The target was a Spy/CpxP family protein refolding chaperone from an unclassified Thiomonas, possibly a single domain of it.

Target sequence: MGMMGERGMAAGMMGRGDPTARMENRLGAMKAQLQITPQQEPAWDAFKAQAKKQADAMQSMRTTLFEAKGNAPERMEQRTQLMQARVAGMETMTAAMKTLYAELSPGQQAILNQQFGAMRGTRRGAPAGAQ

Starting nanobody, numbered sequentially along the chain: QVQLQESGGGLVQAGGSLRLSCAASGSIFNIYLLGWYRQAPGKLRELVAAILDGDVLRYADSVKGRFTISRDNAKNTVYLQMNSLKAEDTAVYYCNAFEISSGKFYKYWGQGTQVTVSS

Computed backbone of the complex, before any changes:
Amino acid sequence: MGMMGERGMAAGMMGRGDPTARMENRLGAMKAQLQITPQQEPAWDAFKAQAKKQADAMQSMRTTLFEAKGNAPERMEQRTQLMQARVAGMETMTAAMKTLYAELSPGQQAILNQQFGAMRGTRRGAPAGAQ
Amino acid sequence: QVQLQESGGGLVQAGGSLRLSCAASGSIFNIYLLGWYRQAPGKLRELVAAILDGDVLRYADSVKGRFTISRDNAKNTVYLQMNSLKAEDTAVYYCNAFEISSGKFYKYWGQGTQVTVSS
Repeated sequence: MGMMGERGMAAGMMGRGDPTARMENRLGAMKAQLQITPQQEPAWDAFKAQAKKQADAMQSMRTTLFEAKGNAPERMEQRTQLMQARVAGMETMTAAMKTLYAELSPGQQAILNQQFGAMRGTRRGAPAGAQ
Repeated sequence: QVQLQESGGGLVQAGGSLRLSCAASGSIFNIYLLGWYRQAPGKLRELVAAILDGDVLRYADSVKGRFTISRDNAKNTVYLQMNSLKAEDTAVYYCNAFEISSGKFYKYWGQGTQVTVSS
């Protein structure tokens, strides 16, 4: 056990996981559960590409802000500008979701709605975008 | 080493129109956002309009229906058509690009162009 607290903390920080890989796993499970048909594949692929792009953007923002230079006000301003850009960029994912959703059958839509409700940040005390 | 150069600002009466242009020199790979921000005195710089991946367009609520963003790839230029201008649109307008490269964001800003809407 020894220095497990210190190693555990360091491992936890280094082992936060790659958001892109976690997103790919969730997307793979979702595709399988929805049984996406060949006719639906183009809309699915577009949604998947945007989800992966936003996961990459999230990781890139984290790296950029961690390495940021400047005094505190300058770093806060950079954070605000990046957050504004990130919020705008997420519109591409929303647009792709709407396009995919319109291609799904009612049964597939019901499955997607249920899966989305069970996504990360569960209801139990997670403040995550239950909205 | 991308440079952005704005033009088209000036003084205009409320209800009038202006068209801003932003010429880019150099190439930007993996553009995440290409568009316009504005900053009024004493305020934070805010996103006004953007072109995103897949030509998805985004507008601030305060300008929807009045402003139109577009680009001309042959001229490497981004435009902001501003109609029905209001005094609250008075600001310095900045052309902007965000790029993701090598796992980081890079940002590019023009020098800004003043838009002043009278009365």

All structures and binding effects here are computed rather than measured, and they may be mistaken.

## Mutant 1: positions 52 and 53

Leu52Ile and Asp53Gln, both in CDR2, sharply decreased predicted affinity. In the parent, Leu52 lay against the target's Ala88, Gly89 and Thr92, while Asp53 hydrogen-bonded to its Gln50 and formed a salt bridge with its Lys53. Neutral glutamine cannot form that bridge, but the mutant had no reliable pose, and neither substitution could be blamed alone.

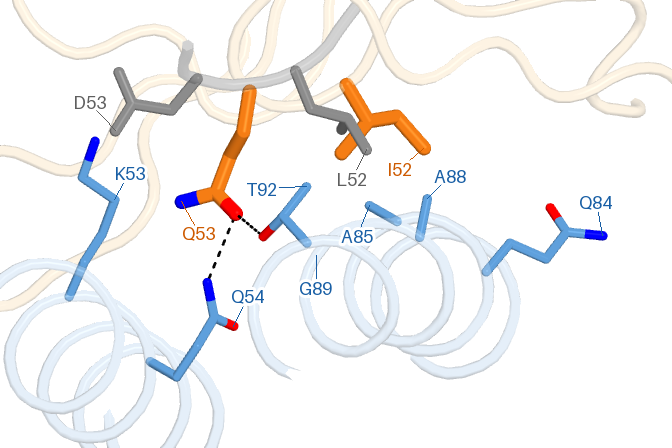
Leu52Ile and Asp53Gln near target Lys53, Ala88, Gly89 and Thr92, with old side chains gray, new ones orange and target residues blue. Each close-up shows one of several predicted models, with close polar atoms joined by dashes; a bond that most other predictions lack is treated as absent in the text.

## Mutant 2: positions 33 and 53

Leu33Phe in CDR1, together with Asp53Gly, had a strongly negative predicted effect. Leu33 had rested on the target's Ala85, where a ring might be too bulky, and glycine removed the charge facing target Lys53. Either could explain why no convincing complex emerged.

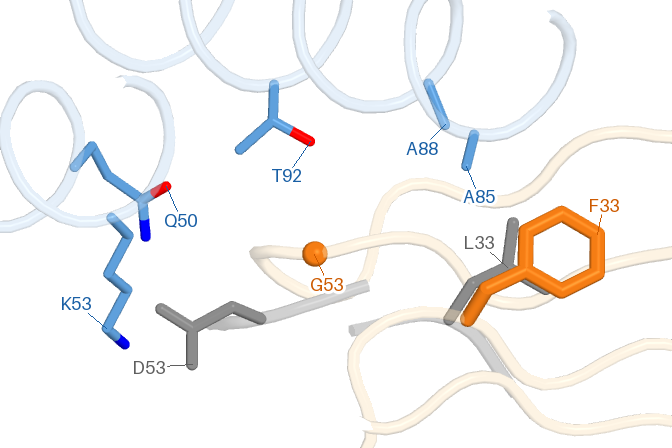
Leu33Phe and Asp53Gly with target Gln50, Lys53 and Ala85.

## Mutant 3: position 33

With Leu33Ala, predicted affinity fell steeply. The binder could no longer be placed with confidence. Since the target's Ala85 offers only a methyl group, the binder probably has to supply the reach, and alanine would be too short.

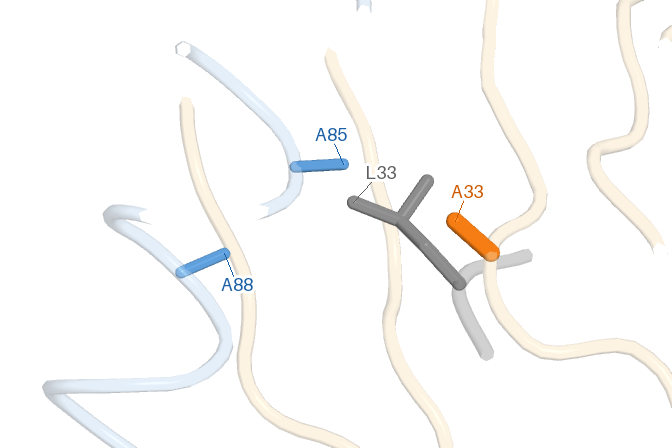
Leu33Ala beside target Ala85 and Ala88.

## Mutant 4: positions 100 and 107

Ile100Met and Lys107Ser, both in CDR3, increased predicted affinity, and this mutant became the parent. Ile100 had touched only the target's Ala57, whereas the longer, flexible methionine extended across Asp56, Ala57 and Ser60. Ser107 gave up the lysine's hydrogen bond to target Gln81, and the binder's Leu47 gained a backbone hydrogen bond with target Gln84. The broader methionine contact is a plausible cause, though it was not isolated.

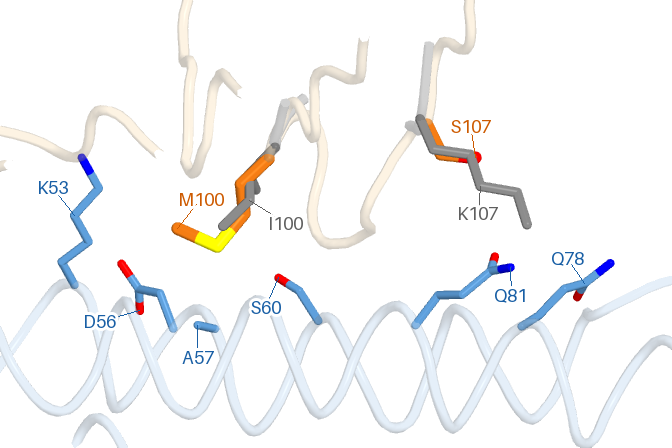
Ile100Met and Lys107Ser with target Asp56, Ala57, Ser60 and Gln81.

## Mutant 5: position 104

The predicted effect of Lys104Leu in CDR3 was strongly negative. The lysine had formed a salt bridge with the target's Glu67, which leucine cannot do. That loss probably mattered, although the mutant gave no dependable pose to inspect.

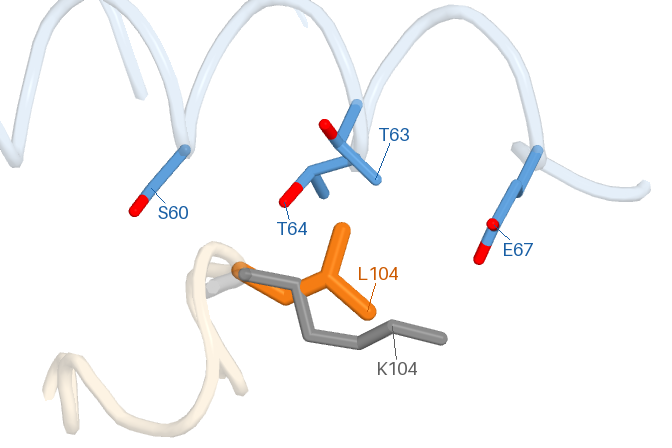
Lys104Leu laid onto the parent's pose, near target Thr63, Thr64 and Glu67.

## Mutant 6: position 33

Leu33Asn decreased predicted affinity. Asparagine only grazed the target's Ala85, and the binder shifted. Its Tyr32 lost contact with target Gln54 and Ala57, and new contacts, including a salt bridge from its Arg45 to target Glu77, apparently did not compensate. Taken with the alanine result, this suggested that position 33 needs both leucine's reach and its nonpolar surface.

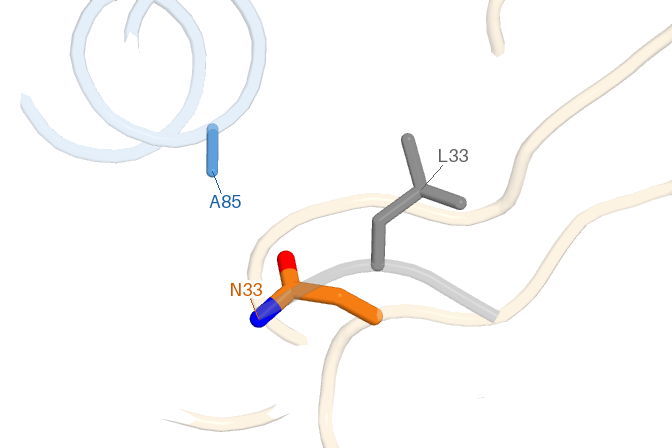
Leu33Asn at target Ala85, with the parent laid onto the new pose.

## Mutant 7: position 105

For Phe105Leu in CDR3, the predicted effect was negative. The ring had spanned the target's Ala57, Ser60, Met61, Thr64, Leu82 and Arg86. Leucine kept the backbone hydrogen bond to Thr64 but packed only against Met61, and the binder's Tyr32 and Met100 also lost some packing. A smaller hydrophobic side chain seemed unable to cover this broad patch.

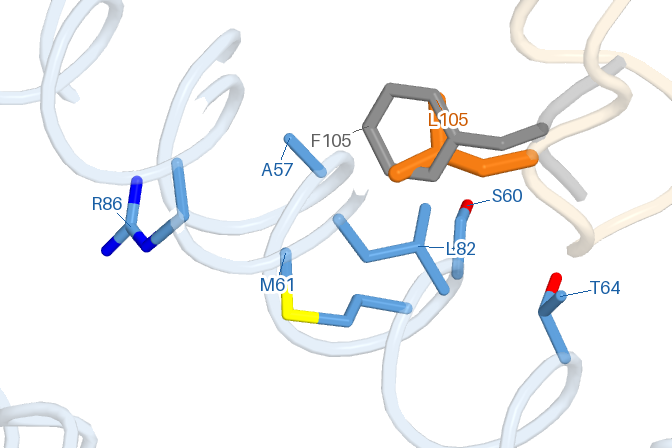
Phe105Leu among target Ala57, Ser60, Met61, Thr64, Leu82 and Arg86.

## Mutant 8: position 98

Phe98Val in CDR3 left predicted affinity essentially unchanged, and the parent was retained. Phenylalanine had covered the target's Gln81, Leu82 and Ala85, while valine made no persistent contact. The binder's Tyr32 traded target Gly89 for Ala85. Despite its many contacts, this ring apparently contributed little overall.

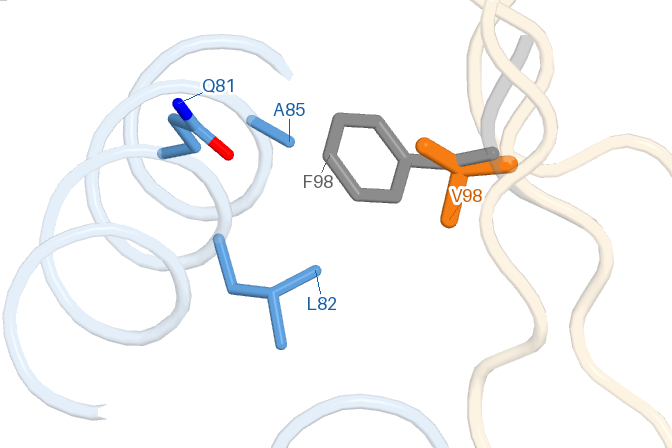
Phe98Val with target Gln81, Leu82 and Ala85.

## Mutant 9: positions 53 and 103

Combining Asp53Tyr with Gly103Thr in CDR3 greatly decreased predicted affinity. Tyrosine removed the charge paired with target Lys53, and threonine added bulk where glycine had just brushed target Ser60 and Thr63. With no trustworthy pose, the two effects could not be separated.

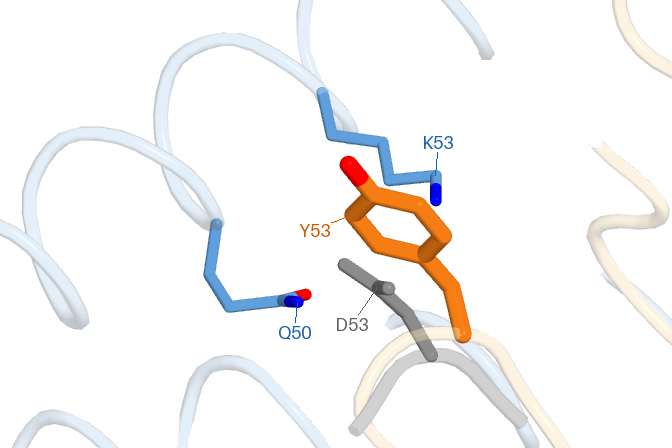
Asp53Tyr laid onto the parent's pose, beside target Gln50 and Lys53.

## Mutant 10: position 98

Phe98Leu had a positive predicted effect and was carried forward. Leucine kept only the contact with target Leu82. The binder's Tyr32 also lost some packing, and its Asp53 lost the hydrogen bond to target Gln50, so the contacts did not explain the gain. Perhaps leucine reached Leu82, as valine could not, while fitting more easily than a ring.

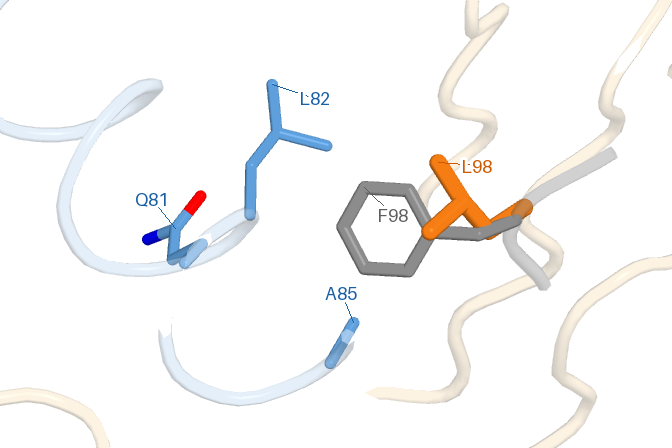
Phe98Leu with target Gln81, Leu82 and Ala85.

## Mutant 11: positions 52, 100 and 107

Predicted affinity decreased markedly with Leu52Thr, Met100Ile and Ser107Leu. Thr52 kept the contact with target Ala88 and added a hydrogen bond to target Thr92. Ile100, however, reached only target Ala57, and Leu107 merely skimmed target Gln78, Gln81 and Leu82. The binder's framework also lost hydrogen bonds to target Gln81 and Gln84. Losing methionine's reach may have contributed, but the blame could not be apportioned.

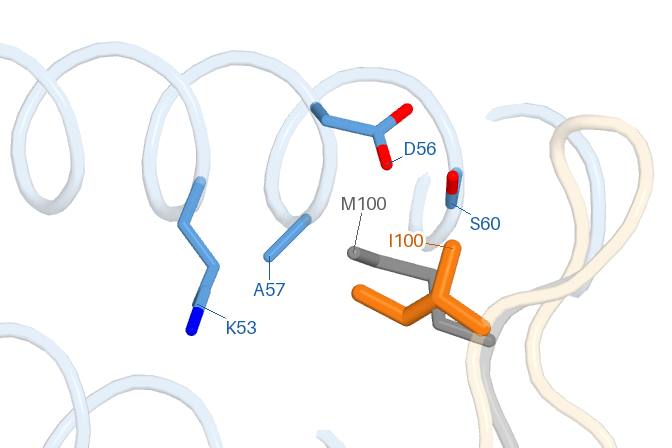
Met100Ile with target Asp56, Ala57 and Ser60.

## Mutant 12: position 104

Lys104Leu, now in the parent carrying Leu98, decreased predicted affinity. This time there was a pose to examine: leucine lay against the target's Thr63 and Thr64, but the salt bridge to Glu67 was gone, as were some hydrogen bonds elsewhere. Both results at this position suggested that nonpolar packing cannot replace the charge pair.

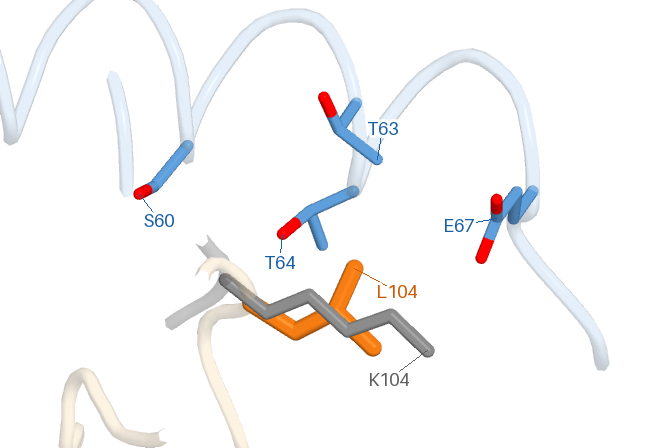
Lys104Leu beside target Thr63, Thr64 and Glu67.

## Mutant 13: position 32

Tyr32Ile in CDR1 produced a large negative predicted effect. Tyrosine had packed against the target's Lys53, Gln54 and Ala57 and hydrogen-bonded to Gln54 and Arg86. Isoleucine, shorter and without a hydroxyl, made only a glancing contact with target Ala85. The binder shifted and its Leu33 left Ala85, suggesting that the tyrosine helps fix the whole orientation.

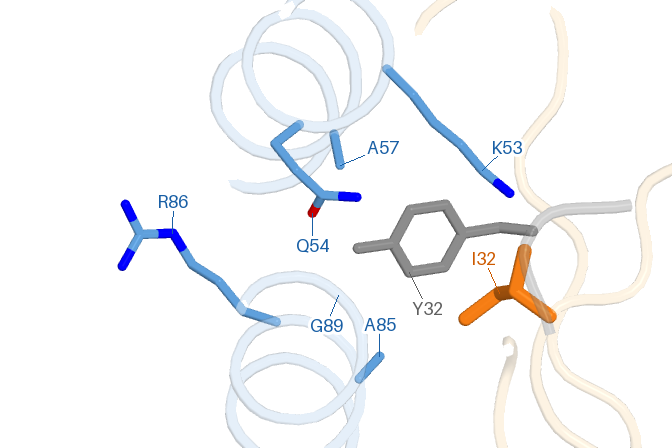
Tyr32Ile with target Lys53, Gln54, Ala57, Ala85 and Arg86.

## Mutant 14: positions 53, 98 and 105

Asp53Ser, Leu98Phe and Phe105Val together decreased predicted affinity substantially. Ser53 still touched target Lys53 but could not form the salt bridge. Phe98 regained target Gln81 and Ala85, while Val105 lost target Ala57, Leu82 and Arg86. Each substitution could have contributed, and the ring at 98 did not rescue the combination.

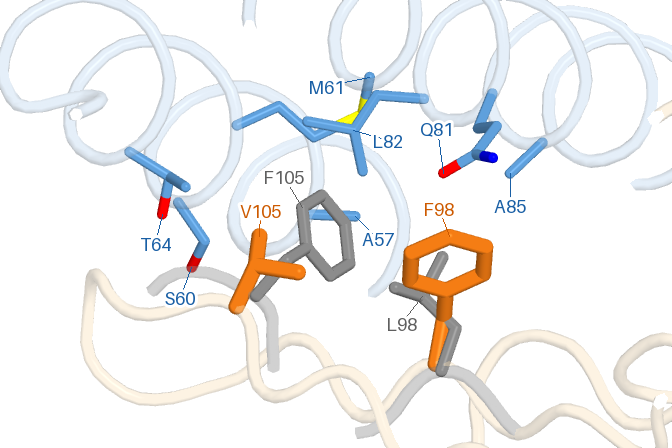
Phe105Val and Leu98Phe with target Ala57, Met61, Gln81, Leu82 and Ala85.

## Mutant 15: position 105

Phe105Ile was strongly negative in its predicted effect. Isoleucine kept the backbone hydrogen bond to target Thr64 and packed against Ser60 and Met61, but fell short of Ala57, Leu82 and Arg86. That hydrogen bond survived every replacement here, so the losses more likely reflected the missing ring.

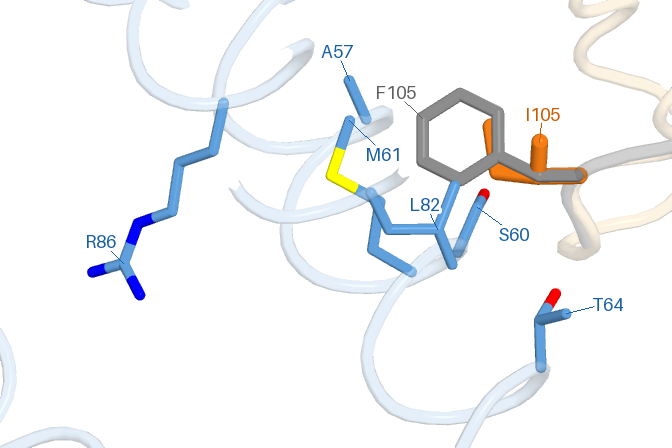
Phe105Ile among target Ala57, Ser60, Met61, Thr64, Leu82 and Arg86.

## Mutant 16: positions 52, 54 and 101

Leu52Thr and Gly54Ala in CDR2, with Ser101Leu in CDR3, increased predicted affinity, giving a new parent. Threonine again kept target Ala88 and added a hydrogen bond to target Thr92. Ala54 lightly touched target Gln50 and Thr92, and position 101 still made no lasting contact. The binder's Tyr32 gained target Met61, and the framework hydrogen bonds rearranged. The Thr52 bond may have helped, but it also appeared in mutant 11 and cannot take sole credit.

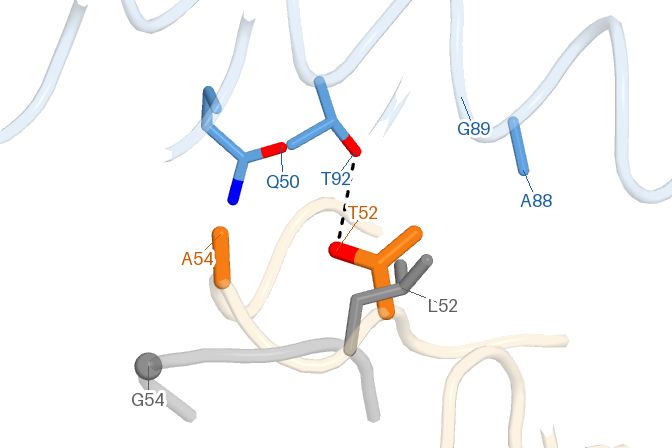
Leu52Thr and Gly54Ala with target Gln50, Ala88 and Thr92.

## Mutant 17: positions 58, 98 and 103

Arg58Asn in CDR2, with Leu98Ile and Gly103Glu, had a negative predicted effect. Arginine had lain along the target's Val87, Ala88 and Glu91 and formed a salt bridge with Glu91, whereas asparagine kept only a hydrogen bond to Glu91. Ile98 touched target Gln81 instead of Leu82, and Glu103 made a backbone hydrogen bond with target Ser60. Losing the arginine was a plausible cause, though it was not tested alone.

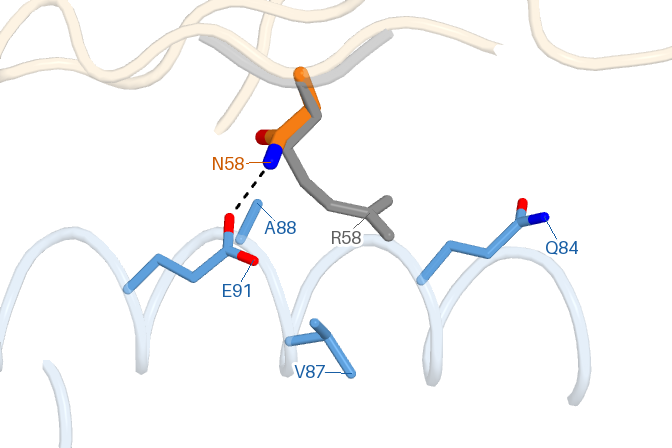
Arg58Asn with target Val87, Ala88 and Glu91.

## What this target wants

The best design was mutant 16, which carried Leu52Thr, Gly54Ala, Phe98Leu, Ile100Met, Ser101Leu and Lys107Ser. Its predicted affinity was far higher than that of the starting nanobody, and its interface was modelled with confidence.

Final sequence: QVQLQESGGGLVQAGGSLRLSCAASGSIFNIYLLGWYRQAPGKLRELVAAITDADVLRYADSVKGRFTISRDNAKNTVYLQMNSLKAEDTAVYYCNALEMLSGKFYSYWGQGTQVTVSS

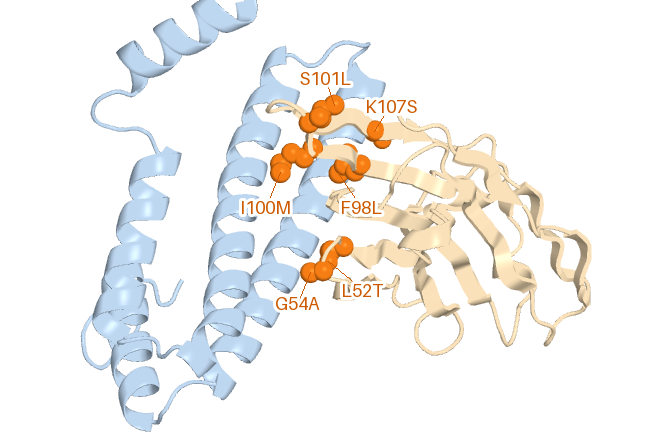
The final complex, with the target pale blue, the binder pale orange and side chains that differ from the start as orange spheres.

On this helical site, the predictions favored aromatic rings at two binder positions: Phe105, spanning target Ala57, Met61 and Leu82, and Tyr32, hydrogen-bonded to target Gln54. They favored leucine at 33, over target Ala85, and at 98, against target Leu82. Methionine at 100 and threonine at 52 also appeared to suit the site, though both entered alongside other substitutions.

The predictions also favored complementary charges, most clearly binder Lys104 opposite target Glu67. Binder Asp53 opposite target Lys53 and binder Arg58 opposite target Glu91 looked worth keeping too, but were only changed in combinations. The changes to avoid, by these predictions, were aliphatic replacements at 32 or 105, a small or polar residue at 33, and the loss of those salt bridges.